# A nanobody against ferrous iron transport protein A

The surface covered by this nanobody ran from a leucine-rich helix, across exposed strands and a proline-bearing loop, to the start of another helix. It belonged to ferrous iron transport protein A from a Candidatus Woesearchaeota archaeon.

Target sequence: MLLSDTTSSEKVKLVEIKDRSLKIHLLKLGIQEGDVVTISHKVSHGPFILQHKSQEIALGSKNLSQIEVRHYSN

Starting nanobody: QVQLVESGGGLVQVGGSLRLSCVVSGSFSDNSGMGWYRQAPGKRREMVADIYYFGEEDYAGSVKGRFTISRDNAKKTSYLQMNNVKPEDTGVYYCRLLLRSEYWGQGTQVTVSS

The two are predicted to dock like this:
Amino acid sequence: MLLSDTTSSEKVKLVEIKDRSLKIHLLKLGIQEGDVVTISHKVSHGPFILQHKSQEIALGSKNLSQIEVRHYSN
Amino acid sequence: QVQLVESGGGLVQVGGSLRLSCVVSGSFSDNSGMGWYRQAPGKRREMVADIYYFGEEDYAGSVKGRFTISRDNAKKTSYLQMNNVKPEDTGVYYCRLLLRSEYWGQGTQVTVSS
């Protein structure tokens, strides 16, 4: 499923980062395919915030469509 | 700690232009998004513009085409360029970091005179 399909405070595994520039930038932050992240977003008009370890990254709708994820149950 | 300081507010004539600045200091990730919100007397604080990690911009419908958000990561500064201002743009303008925790500045007053 796409990252945009997630609900607030949801853990997901990053399956594929489709945009190469996005993938490279996230890798520089220590984030890559296979990682587990927490997704937080505000209701309507709010950004999606990707949390990984101590980092919080605000993502817009264009970036959300480039990231494929799956639900993570530990 | 994170501090945000807005500046550039003041009196501007209808149809005029004004540029607001927000400098962020303290410990924070350079990857944070930044945004501008405003509050008129007796109204709720409303979103004006956001700029996200990869430079995607989002605007309130009432300001689209007139206002432009930008950022300079080297200076840890966000800008709001206000063009063709209208009386309804009057209010206190706040900047924020787009994080789960809310970090706001003290605000800068913009008054649009006819």

Nothing was tested at the bench: all structures and effects on binding were computed. Residues were numbered sequentially along each chain, without an antibody numbering scheme. Each mutant was made from the best design so far, the baseline, and compared with it.

## CDR2, CDR1 and the helical patch

We began with F54→D in the binder's CDR2, where phenylalanine had rested against the target's L22, H25 and N63. The predicted effect was negative. The mutant could not be placed reliably, so its contacts were uncertain, but a charged carboxylate was probably a poor partner for the target's leucine.

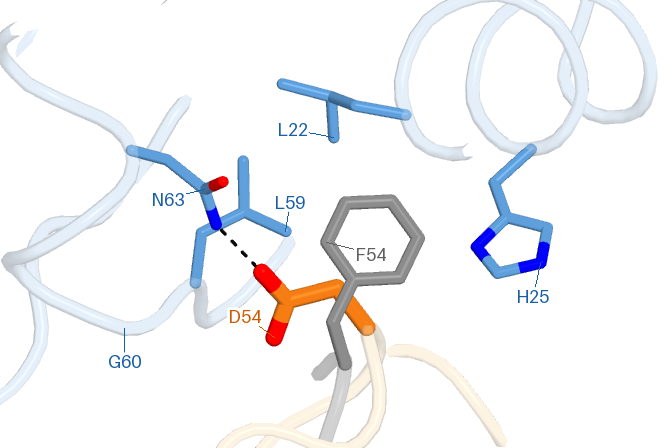
F54→D near target L22, H25 and N63, with the old side chain in gray, the new one in orange and target residues in blue. In every panel, a dashed line is a polar contact in that particular model; the discussion ignores those that don't recur across predictions.

In CDR1, N31→F replaced an asparagine that lay against target L29 and I57. This was predicted to be harmless, though it brought no gain. The phenylalanine found no lasting contact, which suggested that those side-chain contacts had contributed little.

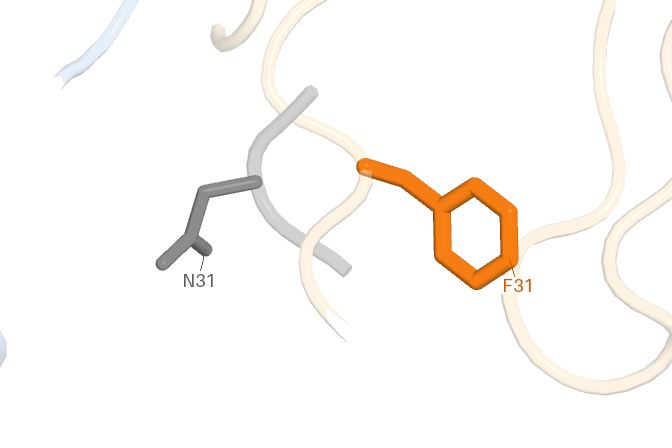
N31→F, with the old binder laid onto the new pose and no target residue near enough to draw.

G55→D altered a CDR2 glycine that had no consistent contact with the target. The mutation was predicted to improve binding, and it entered the baseline. The aspartate made no regular contact either, but binder Y53 gained packing against target L26 and L59 and a hydrogen bond to the H25 backbone, while binder F54 lost touch with N63. The effect was probably indirect, perhaps through the shape of the loop.

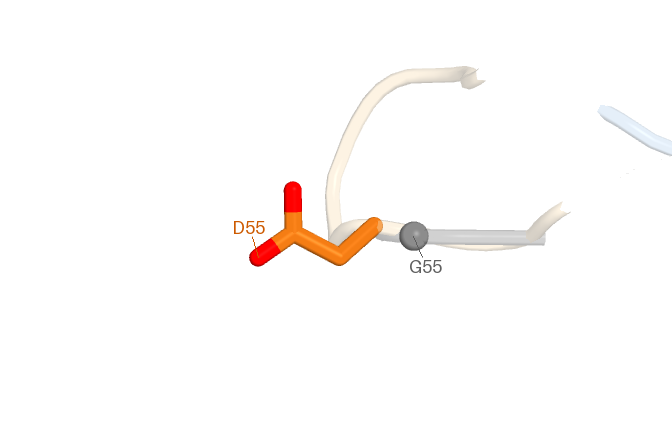
G55→D, with no target residue near enough to draw.

Next came F54→L, with the phenylalanine now lying against target S21, L22 and H25. This mutant was a far better predicted binder and became the baseline. Leucine kept L22 and H25, left S21, and its neighbor Y53 now reached L22 too. A smaller nonpolar side chain seemed to let both binder residues settle on the helix.

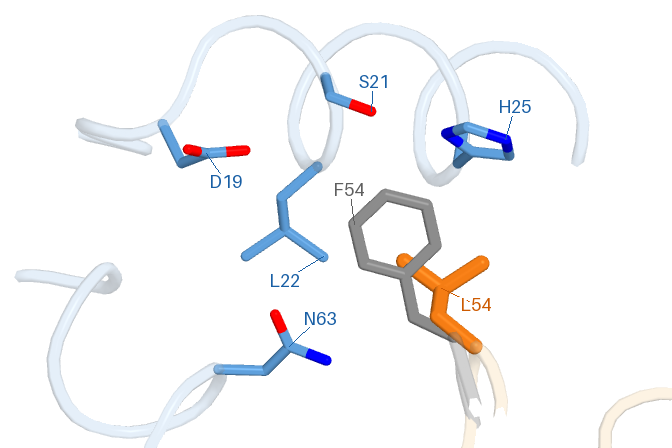
F54→L beside target S21, L22 and H25.

## CDR3, CDR2 and the strands beside the helices

In CDR3, L98→I changed a leucine that sat on target P47 and A58. The predicted effect was neutral, and leucine stayed. Isoleucine touched the same residues, and binder N31 gained a backbone hydrogen bond with A58. This nonpolar spot apparently accepted either shape.

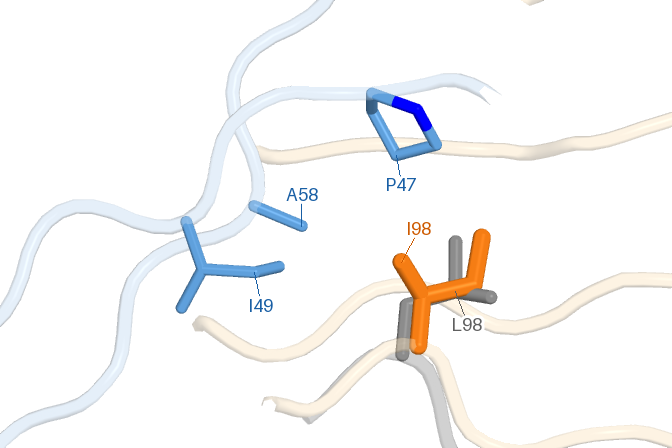
L98→I among target P47, I49 and A58.

Back in CDR2, L54→H replaced the leucine resting on target L22 and H25. It was predicted to be very harmful. Histidine kept those contacts and hydrogen-bonded to S21, but binder Y52 lost target A58, and binder R100 lost I49 and its bond to Q51. The polar ring may have shifted the binder at a cost the new bond could not repay.

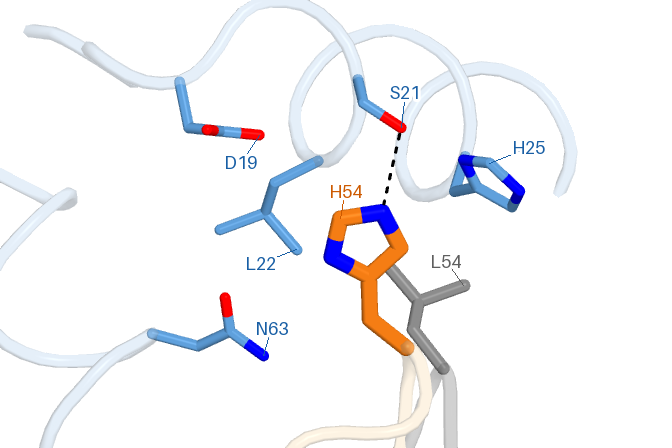
L54→H beside target S21, L22 and H25.

L54→V put a shorter side chain in place of that same leucine on target L22 and H25. The result was a poorer predicted binder. Valine touched only H25, so being nonpolar was apparently insufficient without the reach to meet L22.

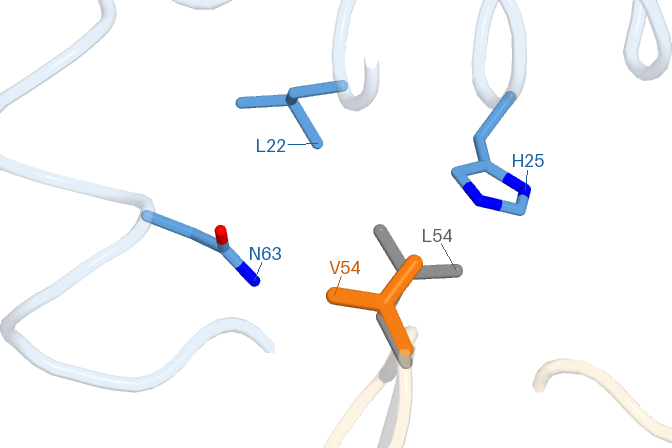
L54→V near target L22, H25 and N63.

Y53→K changed a CDR2 tyrosine that nestled among target L22, L26, L29, I57 and L59. Its side chain hydrogen-bonded to the H25 backbone, and its own backbone bonded to A58 and N63. The predicted effect was strongly negative. No dependable pose emerged, but a flexible, charged lysine was presumably ill suited to so hydrophobic a hollow.

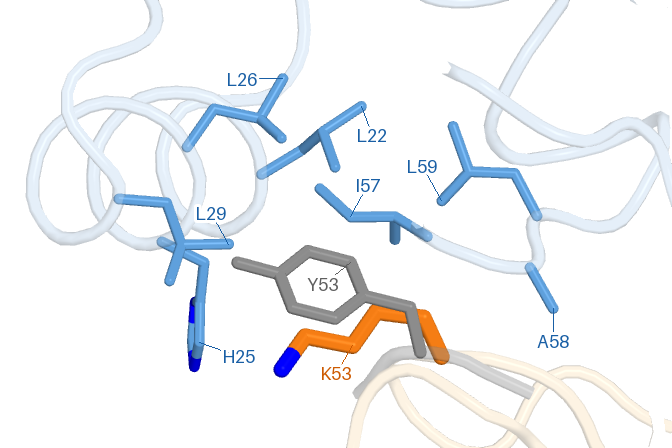
Y53→K among target L22, L26, L29, I57 and L59.

E56→D shortened a CDR2 glutamate that lay against target G60 and K62 and hydrogen-bonded to the backbone of S61, K62 and N63. The mutation was predicted to impair binding. Aspartate kept the packing, but of the bonds only that to K62 survived. The first turn of a helix exposes backbone NH groups that suit a carboxylate, and glutamate seemed to have the length to reach them.

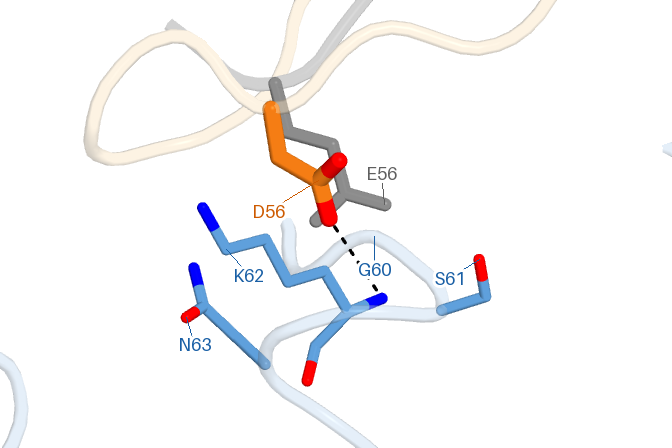
E56→D beside target G60, S61, K62 and N63.

With L54→Y, an aromatic ring took the place of the leucine on target L22 and H25. This was a much poorer predicted binder. Like histidine, tyrosine kept those contacts and bonded to S21, while the binder's Y52 lost A58 and its R100 lost I49 and Q51. Since leucine had also outdone phenylalanine, rings in general seemed to fit badly here.

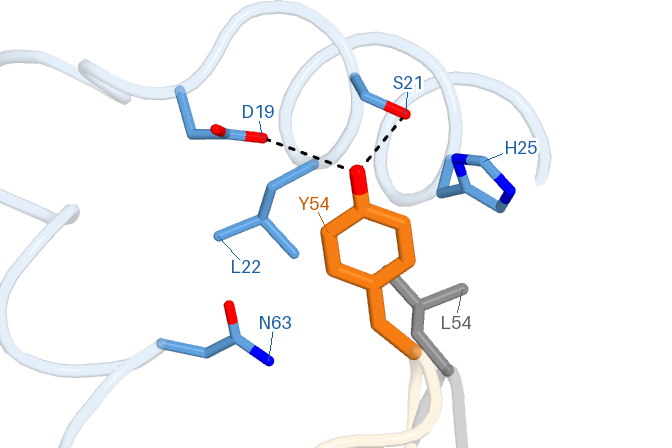
L54→Y beside target S21, L22 and H25.

Y53→V put a small nonpolar residue where tyrosine had spanned the target's L22, L26, L29, I57 and L59. It was predicted to be harmful. Valine touched H25, I57 and L59 and kept the backbone bond with A58, but lost the helix leucines, and binder E56 lost its bond to the N63 backbone. The hollow probably needed bulk as well as hydrophobic surface.

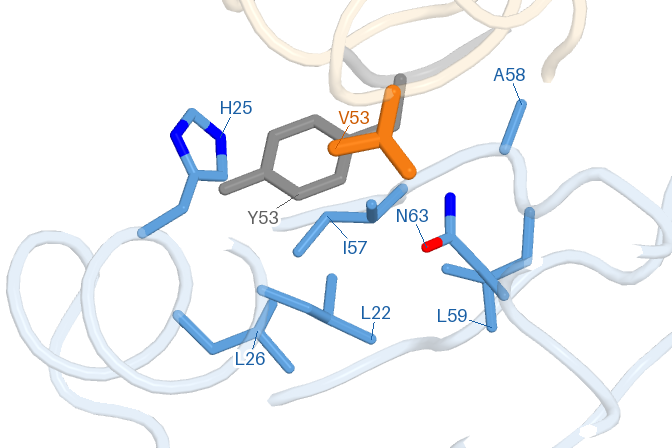
Y53→V among target L22, H25, L26, I57 and L59.

## Around the target's proline loop, strand edge and helices

G33→A added a methyl group to a CDR1 glycine that had only grazed target A58. The predicted effect was positive, and alanine was carried forward. It rested on target P47, while binder N31 gained contact with I57 and hydrogen bonds to the backbone of target E56 and A58. Some contacts went, including binder N31 with L29, Y52 with A58 and Y53 with the H25 backbone. The methyl may have filled a small gap and seated CDR1 along the strand.

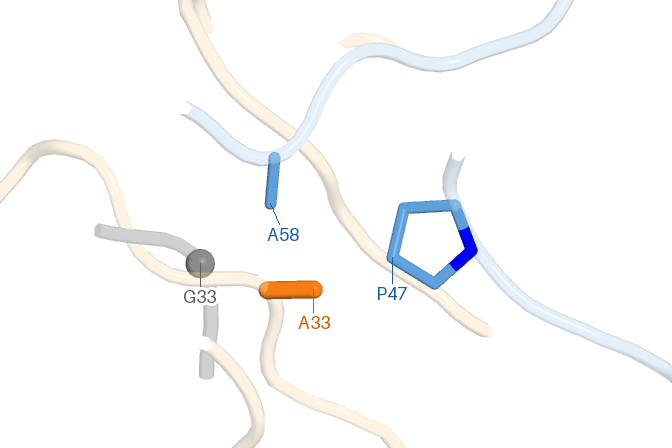
G33→A beside target P47 and A58.

In CDR3, L99→G removed a side chain that lay across the target's E56, I57 and A58. Binding was predicted to be impaired. Glycine merely brushed target K42 and E56, and although binder L98 picked up I49, N31 lost its bond to the target's E56 backbone. Leucine's cover over the strand had probably helped hold this edge together.

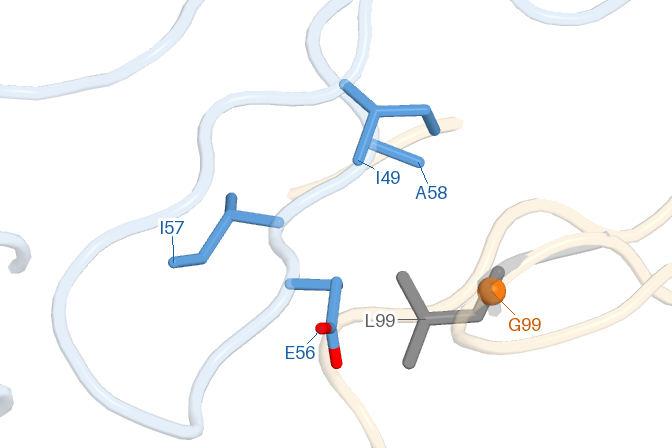
L99→G near target E56, I57 and A58.

E56→Y replaced the binder's glutamate, which lay against target G60 and K62 and now bonded to N63 itself as well as the S61–N63 backbone. The mutation was predicted to impair binding severely. Tyrosine leaned on K62 and N63 but made none of those hydrogen bonds. As with aspartate, the likely cause was the lack of a well-placed carboxylate.

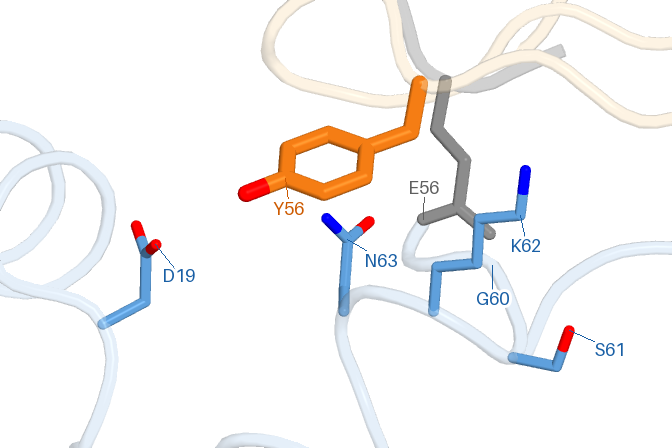
E56→Y beside target G60, S61, K62 and N63.

L99→K put a positive charge in place of the leucine covering target E56, I57 and A58. Its predicted effect was strongly negative. Lysine only skimmed target I49 and E56, forming no salt bridge, while binder N31 lost its bond to the E56 backbone and Y52 lost L59. Like glycine, it seemed unable to supply nonpolar cover, and its unpaired charge may have added to the cost.

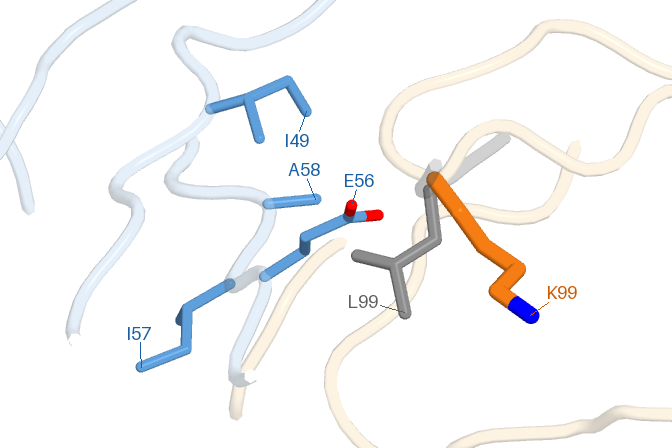
L99→K near target I49, E56, I57 and A58.

L54→H was tried again on the baseline containing A33, with leucine still against target L22 and H25. It was predicted to be very harmful here too. Histidine again kept those contacts and bonded to S21, and binder Y53 gained contacts with H25. The earlier losses elsewhere did not recur, so the contacts alone did not explain the result, though a poorly fitting polar ring remained plausible.

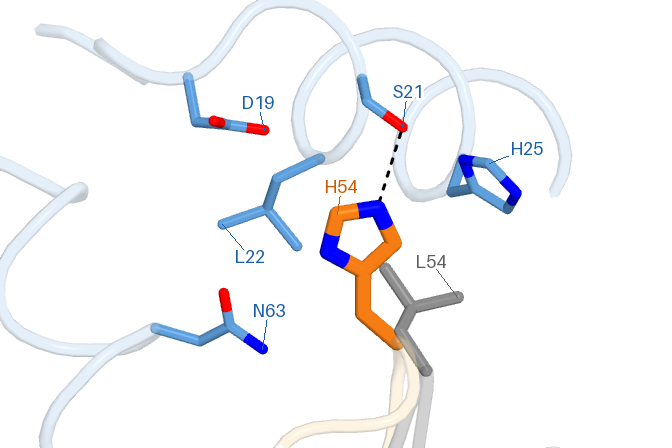
L54→H in the A33 background, beside target S21, L22 and H25.

## The interface as a whole

The best design combined G33→A/F54→L/G55→D. It was a far better predicted binder than the starting nanobody, with a confidently modelled interface.

Final nanobody: QVQLVESGGGLVQVGGSLRLSCVVSGSFSDNSAMGWYRQAPGKRREMVADIYYLDEEDYAGSVKGRFTISRDNAKKTSYLQMNNVKPEDTGVYYCRLLLRSEYWGQGTQVTVSS

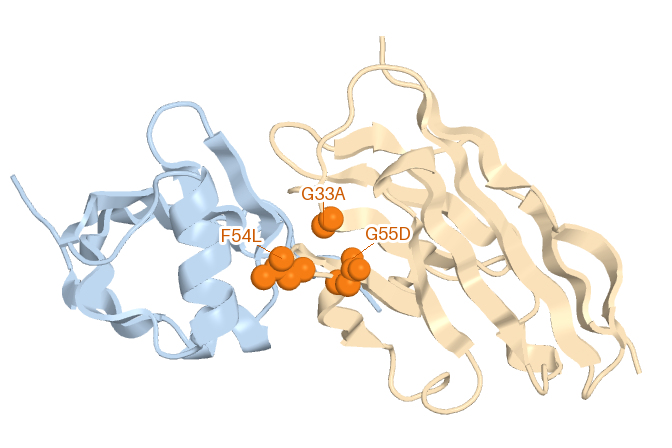
The final complex, with the target in pale blue, the binder in pale orange and side chains that differ from the start as orange spheres.

The predictions favored a CDR2 that combined hydrophobic packing with precise hydrogen bonding. Binder position 53 called for a large aromatic residue, tyrosine, among target L22, L26, L29, I57 and L59. Position 54 did best with leucine against L22 and H25, and position 56 with glutamate reaching the S61–N63 backbone. Aspartate was preferred to glycine at 55, despite making no steady contact.

Around that core, the models favored alanine at binder position 33 against target P47, leucine or isoleucine at 98, and leucine at 99 over the target's E56–A58 strand. They argued against lysine or valine at 53; rings, aspartate or valine at 54; a shorter acid or tyrosine at 56; and glycine or lysine at 99. A hydrogen bond to target S21 never made up for losing the leucine at 54.